Nanobody variants against a DUF4325 domain-containing protein

The target is a DUF4325 domain-containing protein from Bacteroidota, possibly just one domain of it. The site is a mostly helical surface with adjoining loops, mixing hydrophobic and charged side chains.

Target sequence: MMRIEFSNIGKQLSTRVAGAAMRRQIIQGIEKNEKVVFDFSGVEIVSNSFADECFAKLMIHFDLPVVKEHTTFQNASPFIKTVIANSFKERL

Starting nanobody (VHH, 122 residues): QVQLVESGGALVQPGGSLRLSCAASGFTFGDSALRWYRQAPGKEREWVAGISGLTMDTSYEDSVEGRFTISRDDARNTVYLQMNSLKPEDTAVYYCTKFGRDPVTGKDQSYWGQGTQVTVSS

The two are predicted to dock like this:
């Protein structure tokens, strides 16, 4: 199991650079057959750019069912969940 | 059973072009994300390019962006890598790969072809 505490990046997750760096870690965890836990404690905002770069672009590396099976979200506000869900939807 | 078979690797001069092919079987091709990796002598495998299944979105490693193009032909169950402006540092074995559920074990795993050698040398 791999746990990612997004508050280590900051209260606002807003840049593509930070999103891309985190995506690389997520990819490594999934390829090792680990469950990757996304912990949003302390996070107030996730931008559309960060959500696309960090989460939605996982679909370029993996089928969507594989992404869903290997990842779980914790402590995300309904707003953060909606931003992330919309980022996946826009690439489908 | 999942199979991936690469072809098209060759010796080429710097600045030249090659097109690699990956014939795929044993899974639903149109839904699957597929990727190219490469491994240079004495180095670890590195991701080169990926293409999503249904959306055809593509992404590239920084060092190949603008020179390499990944594409797919779902009618032929084939993924391609067009490599232009080749450099000596592109010398590697190129692998087609997929990560997904093994129908026998029920576990997700990586599938790799045998690889095709690309050598860029004058």
């Amino acid at each position: 199991m791999m746990r990612i505490e997004f508050s280590n990046i900051g209260k606002q997750l807003s840049t593509r650079v930070a999103g891309a760096a985190m995506r690389r870690q997520i990819i490594q965890g999934i390829e090792k057959n680990e469950k990757v836990v996304f912990d949003f404690s302390g996070v107030e905002i996730v931008s559309n750019s960060f959500a696309d770069e960090c989460f939605a672009k996982l679909m370029i590396h993996f089928d969507l069912p594989v992404v869903k099976e290997h990842t779980t979200f914790q402590n995300a506000s309904p707003f953060i969940k909606t931003v992330i869900a919309n980022s996946f939807k826009e690439r489908l | 059973q999942v199979q991936l078979v690469e072809s098209g690797g060759a010796l080429v001069q710097p600045g030249g072009s090659l097109r690699l092919s990956c014939a795929a079987s044993g899974f639903t091709f149109g839904d699957s994300a597929l990727r190219w990796y490469r491994q240079a002598p004495g180095k670890e495998r590195e991701w080169v390019a990926g293409i999503s299944g249904l959306t055809m979105d593509t992404s590239y490693e920084d060092s190949v962006e603008g020179r390499f193009t990944i594409s797919r032909d779902d009618a032929r169950n084939t993924v391609y890598l067009q490599m232009n402006s080749l450099k000596p540092e592109d010398t590697a074995v190129y692998y087609c790969t997929k990560f997904g559920r093994d129908p026998v074990t029920g576990k997700d795993q990586s599938y790799w072809g045998q690889g095709t050698q690309v050598t860029v040398s004058s």

Numbering is sequential along each chain and follows no antibody scheme, and every replacement is in the binder. All structures and binding changes here are computed, not measured.

The first design is p.Arg101Lys in CDR3, where the arginine forms a salt bridge with target Glu69. Here's what it does: predicted affinity stays about the same, so the starting design stands. Lysine only grazes Glu69, suggesting that this bridge contributes little.

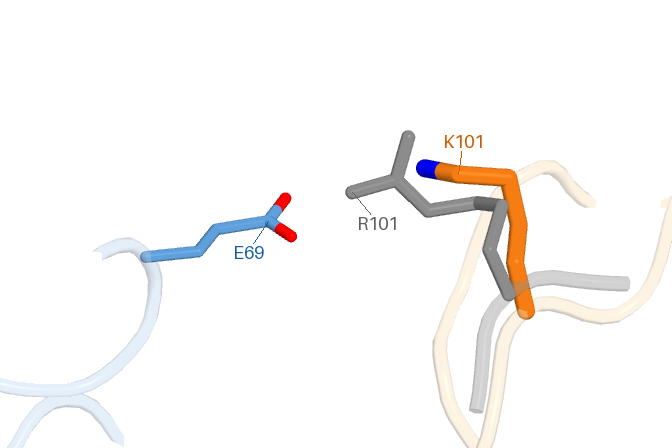
p.Arg101Lys beside target Glu69, with the old side chain gray, the new one orange and target residues blue. These views use one predicted model apiece and draw its polar contacts as dashes; some don't hold up in repeat predictions, and the text doesn't count them.

Next is p.Phe99Tyr, at a CDR3 ring nestled against target Ile30, Glu31, Phe62 and Val66. Against the start, predicted binding is worse, and Phe99 stays. The variant has no reliable pose, but a hydroxyl may be costly to bury in this largely hydrophobic patch.

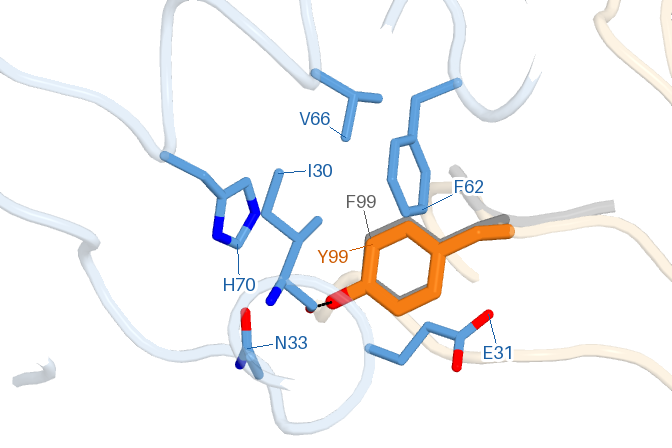
p.Phe99Tyr among target Ile30, Glu31, Phe62 and Val66.

In CDR1, p.Ser32Gly removes a side chain that just brushes target Asp63. This variant is a weaker predicted binder than the start and is dropped. It cannot be placed with confidence; glycine may loosen the loop that presents binder Ala33 to the target.

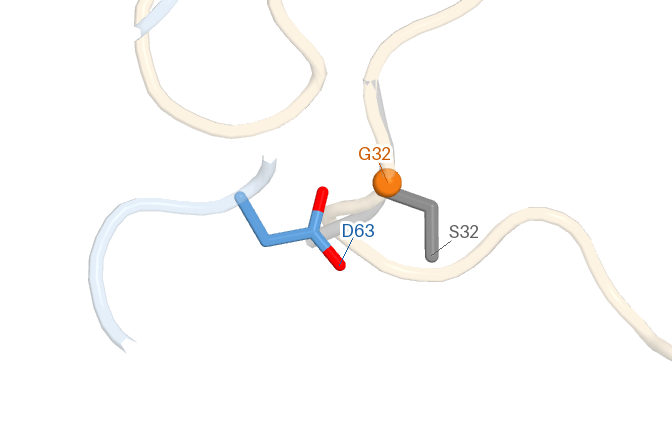
p.Ser32Gly near target Asp63.

The design p.Ser32His/p.Ser52Asp changes that same serine and one in CDR2 that lightly touches target Met59 and Ile60. The pair lowers predicted affinity and is set aside. No dependable pose emerges, and either histidine's bulk or a charge beside hydrophobic residues could be responsible.

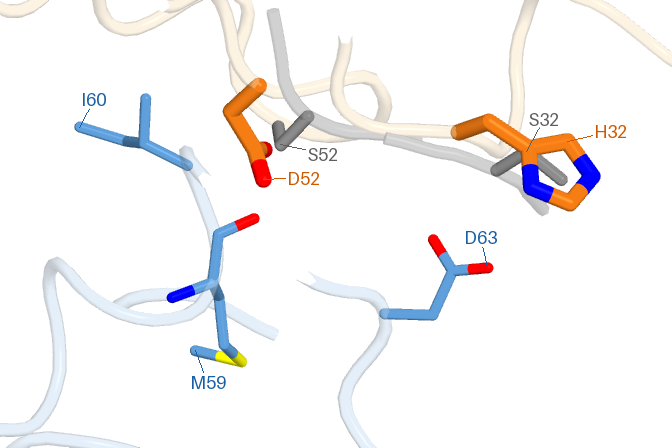
p.Ser32His/p.Ser52Asp with target Met59, Ile60 and Asp63.

Two charges reverse in p.Asp31Lys/p.Arg101Glu: CDR1 Asp31 skims target Asp63, while Arg101 pairs with target Glu69. Compared with the start, predicted binding is far worse, and neither is kept. Glutamate might repel Glu69, but the pose is uncertain and the two effects cannot be separated.

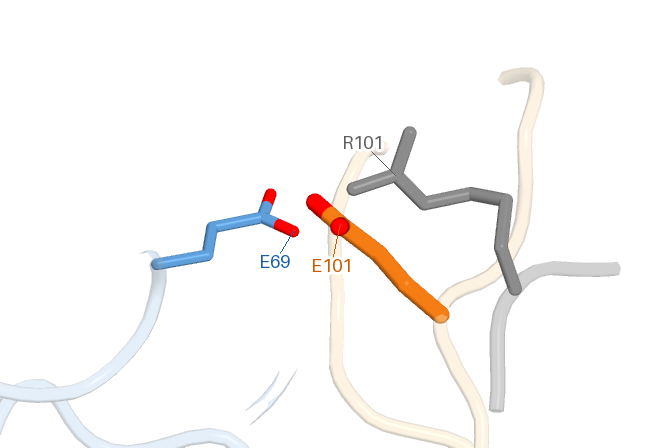
p.Arg101Glu near target Glu69, with the variant laid onto the earlier design's pose.

In CDR2, p.Thr55Arg replaces a threonine resting on the target's last residue, Leu92. This variant is a far stronger predicted binder and becomes the best design so far. Arg55 lies against target Arg91 and Leu92 and hydrogen-bonds to the Glu90 backbone, while binder Ala33 gains contact with target His61. Arginine's length probably lets it both pack and reach a backbone carbonyl.

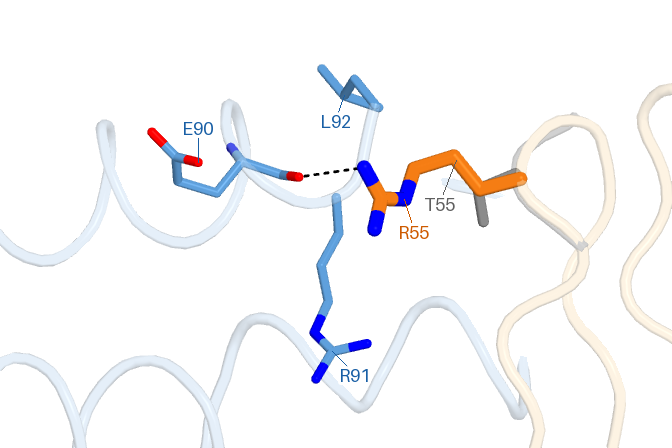
p.Thr55Arg with target Glu90, Arg91 and Leu92.

On that background comes p.Ala33Tyr/p.Asp57Trp. CDR1 Ala33 sits against target His61 and Phe62 and makes a backbone hydrogen bond to Asp63; CDR2 Asp57 touches target Ile60 and forms a salt bridge with Arg91. Together the replacements sharply lower predicted affinity and are discarded. There is no trustworthy pose, so crowding and loss of the bridge both remain possible causes.

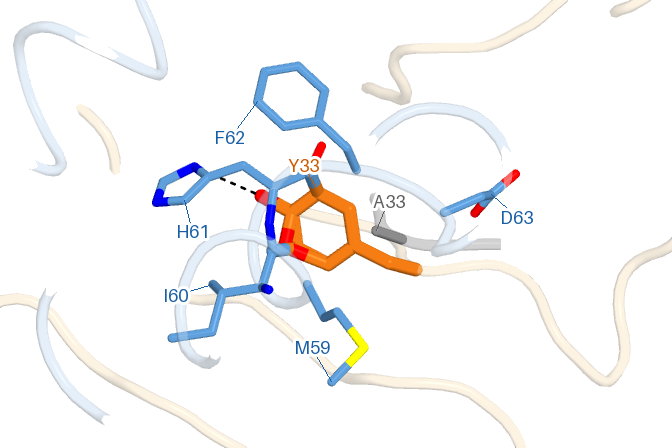
p.Ala33Tyr beside target Met59 through Asp63.

With p.Leu54Tyr, the starting point is a CDR2 leucine with no consistent target contact. Against the best design so far, predicted binding is better, and Tyr54 is carried forward with Arg55. The ring meets target Leu64 and Leu92, plausibly covering hydrophobic surface that leucine misses. Binder Ser52 also settles against target Ile60, while target Glu69 loses both its bridge to binder Arg101 and its like-charge encounter with binder Asp108.

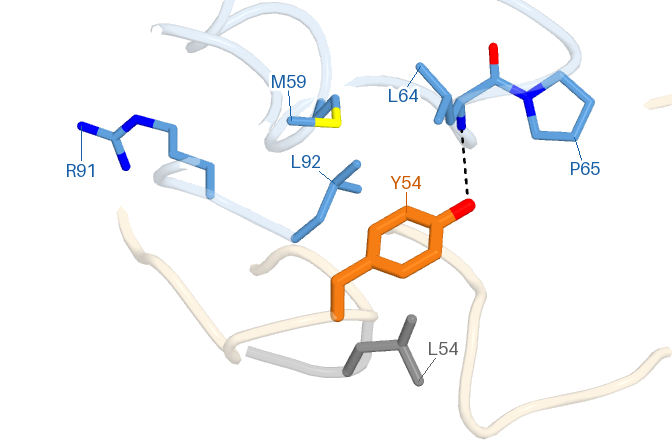
p.Leu54Tyr with target Met59, Leu64 and Leu92.

Nearby, p.Ile51Trp enlarges a CDR2 residue in marginal contact with target Ile60. The variant is a far weaker predicted binder than the best design so far, so Ile51 stays. Tryptophan still hardly reaches Ile60, and both charge interactions with target Glu69 return. These contacts don't explain the drop; the nanobody's own packing may be disturbed.

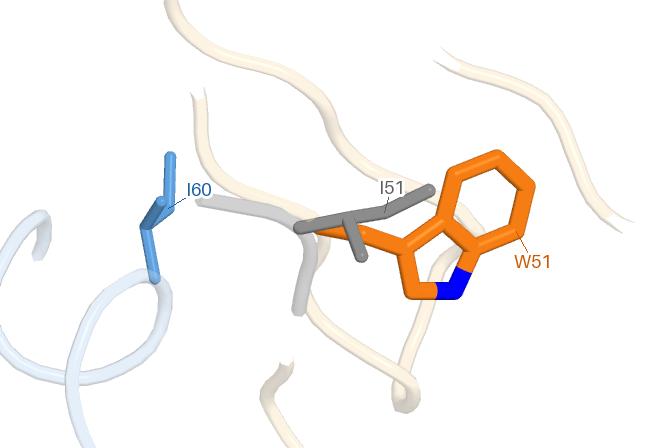
p.Ile51Trp near target Ile60.

The replacement p.Ala33Arg acts on the alanine tucked against target His61, Phe62 and Asp63. It greatly lowers predicted affinity and is not kept. Arginine contacts target Ile60 through Asp63, forms a salt bridge with Asp63 and hydrogen-bonds to the Met59 and Phe62 backbones. However, binder Tyr54 loses target Leu64 and Leu92, and binder Arg55 moves its hydrogen bond from target Glu90 to Arg91. Making room for a long side chain apparently compromises CDR2's grip.

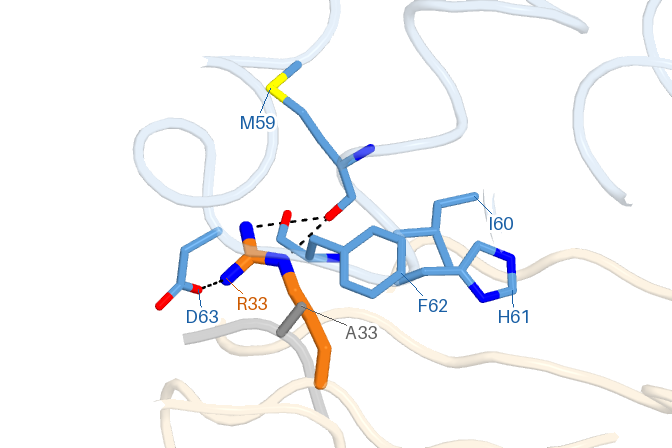
p.Ala33Arg beside target Met59 through Asp63.

In p.Ala33Ile/p.Phe99Arg, that alanine changes along with the ring lying on target Ile30, Glu31, Phe62 and Val66. Relative to the best design so far, predicted binding is far worse, and both are dropped. No reliable pose results. Branching in a tight space or charge in a hydrophobic patch could each contribute.

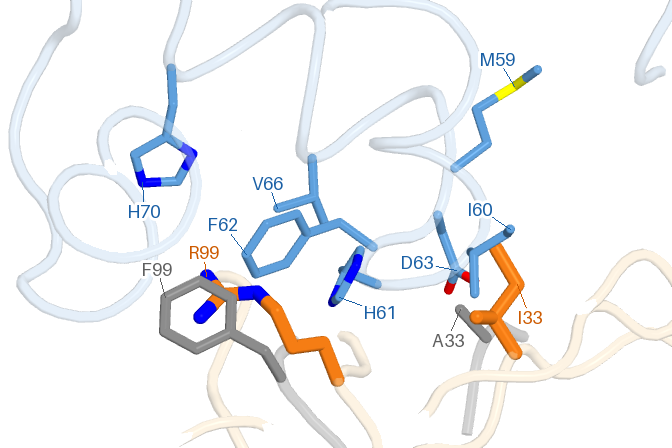
p.Ala33Ile/p.Phe99Arg with target Met59 through Asp63, Val66 and His70.

In CDR3, p.Lys98His replaces the salt-bridge partner of target Asp63. The variant is about level with the best design so far in predicted binding, so Lys98 remains. Histidine scarcely contacts Asp63, binder Arg35 gains a hydrogen bond to the target His61 backbone, and binder Tyr54 loses target Leu64. The bridge seems either dispensable or compensated.

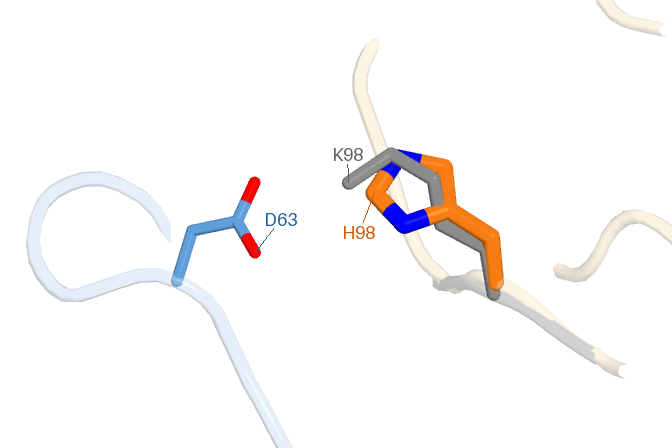
p.Lys98His near target Asp63.

Then p.Arg55His changes the arginine that now runs along target Glu90 through Leu92, hydrogen-bonding to the Glu90 and Leu92 backbones. This lowers predicted affinity, and Arg55 stays. Histidine still leans on Arg91 and Leu92 but makes neither bond. As with threonine, packing alone appears to be worth less.

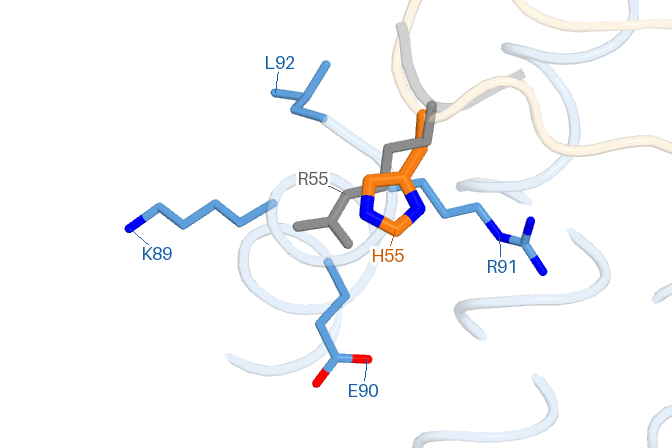
p.Arg55His with target Lys89 through Leu92.

The pair p.Asp31Arg/p.Asp108Tyr replaces two aspartates. Asp31 grazes target Asp63, while CDR3 Asp108 touches and hydrogen-bonds to target His70 and makes a backbone hydrogen bond to Asn33. Against the best design so far, predicted binding is better, and both carry forward. Arg31 remains peripheral, whereas Tyr108 spreads over target Val66, Glu69 and His70. Added packing and less negative charge near target acids may help, though neither replacement is tested alone.

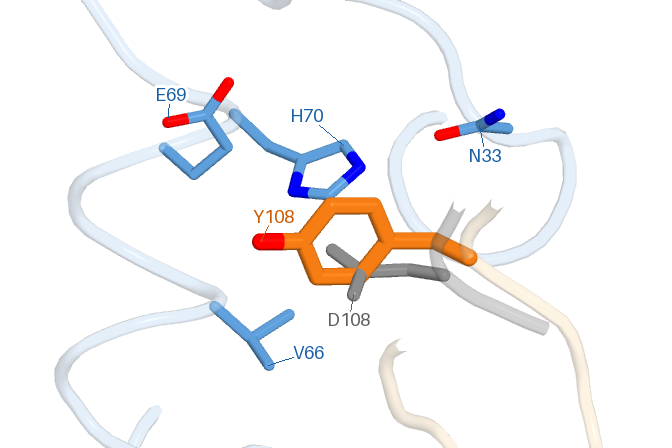
p.Asp108Tyr with target Asn33, Val66, Glu69 and His70.

Further along CDR3, p.Ser110Asn alters a serine with no lasting target contact. This variant is predicted to bind much like the best design so far and is not adopted. Asn110 hydrogen-bonds to target Glu31, and binder Tyr108 to target Glu69, perhaps merely replacing bonds to water.

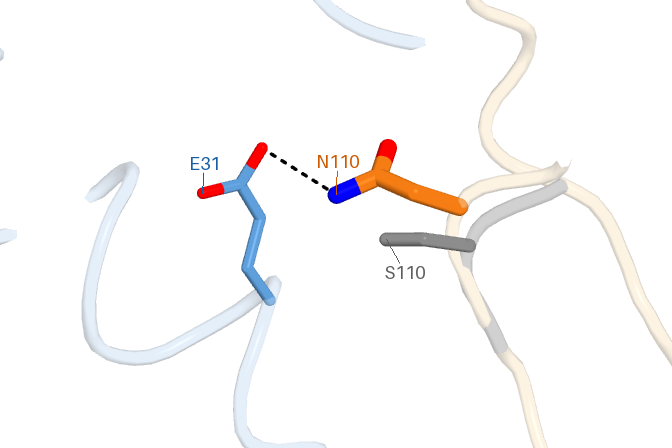
p.Ser110Asn near target Glu31.

In CDR2, p.Met56Gly removes a side chain that also lacks a steady partner on the target. It raises predicted affinity and joins the best design so far. Glycine has no steady partner either, so contacts don't explain the gain. Its backbone freedom might help the loop seat binder Tyr54 and Arg55.

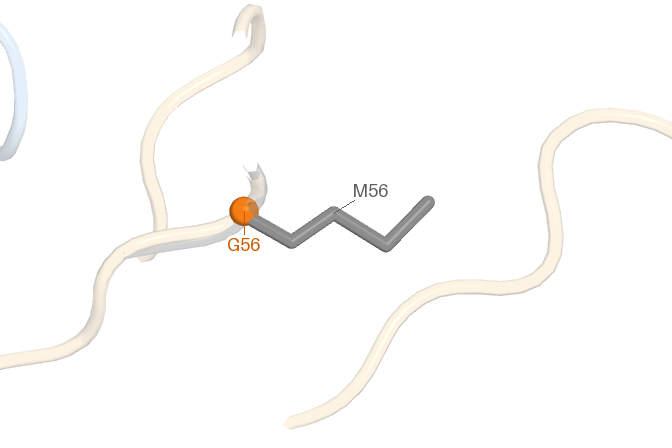
p.Met56Gly, with no target residue close enough to draw.

With p.Phe99Asp, a small acid replaces the ring against target Ile30, Glu31, Phe62 and Val66. Compared with the best design so far, predicted binding is far worse, and Phe99 is retained. Aspartate keeps only Phe62; binder Ala33 also loses target His61, and binder Tyr54 loses target Leu64. It probably leaves the patch unfilled while bringing negative charge near Glu31.

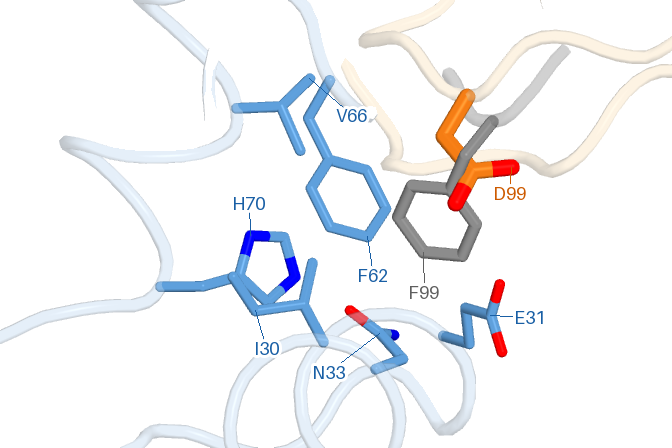
p.Phe99Asp among target Ile30, Glu31, Phe62 and Val66.

The replacement p.Gly50Trp adds bulk where CDR2 only brushes target Ile60. The variant is a far weaker predicted binder than the best design so far and is discarded. Tryptophan contacts target Met59 and Ile60 and hydrogen-bonds to the Met59 backbone, but the pose shifts. Binder Ala33 loses target His61 and Phe62, and binder Arg35 trades its bridge to target Glu31 for contacts along Ile60 through Phe62. The ring likely wedges the binder out of position.

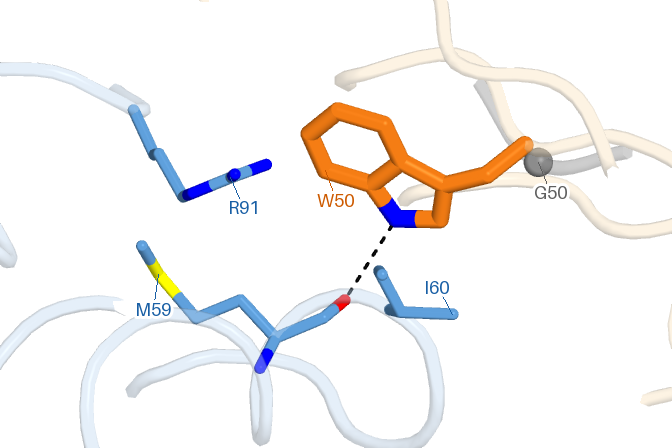
p.Gly50Trp with target Met59, Ile60 and Arg91, the old binder laid onto the new pose.

In p.Tyr54Arg, the outgoing tyrosine lies against target Met59, Leu64 and Leu92 and hydrogen-bonds to the Leu64 backbone. The replacement lowers predicted affinity, so Tyr54 stays. Arginine, like leucine, finds no stable contact, suggesting that this surface suits an aromatic ring.

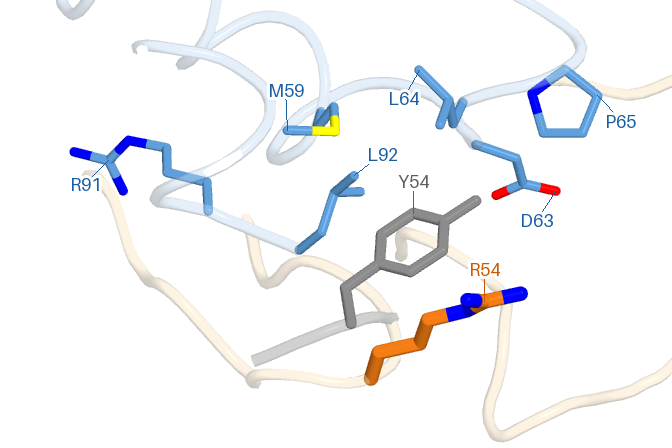
p.Tyr54Arg with target Met59, Leu64 and Leu92.

The best design overall is p.Asp31Arg/p.Leu54Tyr/p.Thr55Arg/p.Met56Gly/p.Asp108Tyr. It is predicted to bind far better than the start, with a confidently modelled interface.

Final sequence: QVQLVESGGALVQPGGSLRLSCAASGFTFGRSALRWYRQAPGKEREWVAGISGYRGDTSYEDSVEGRFTISRDDARNTVYLQMNSLKPEDTAVYYCTKFGRDPVTGKYQSYWGQGTQVTVSS

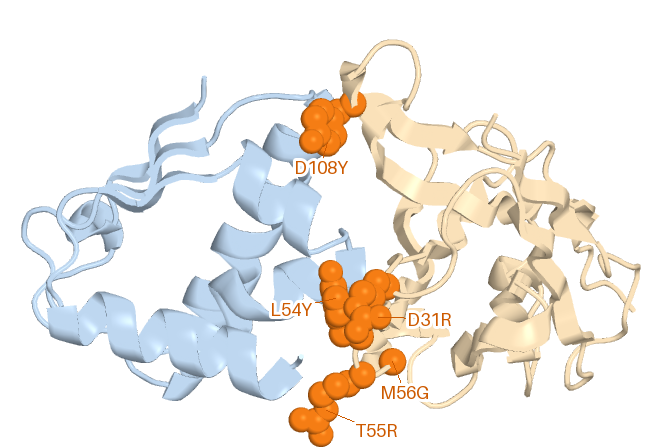
The final complex, target pale blue and binder pale orange, with side chains that differ from the start as orange spheres.

For this target, the predictions favor phenylalanine at binder position 99, covering target Ile30, Phe62 and Val66, and a small alanine at 33, against target His61 and Phe62. In CDR2 they favor Tyr54 on target Met59, Leu64 and Leu92, Arg55 reaching the target's C-terminal backbone, and glycine at 56. Binder Tyr108, on target Val66, Glu69 and His70, is favored in combination with Arg31.

The modelled supporting contacts are binder Arg35 and Tyr37 with target Glu31, binder Trp47 with target His61, binder Ser52, Asp57 and Ser59 around target Ile60, and Asp57's bridge to target Arg91, though none of these positions is varied alone. The bridges from binder Lys98 and Arg101 look negotiable. The predictions argue against bulk at binder positions 33, 50 and 51, glycine at 32, and a hydroxyl or charge at 99. They also discourage buying new contacts at one position by displacing those elsewhere.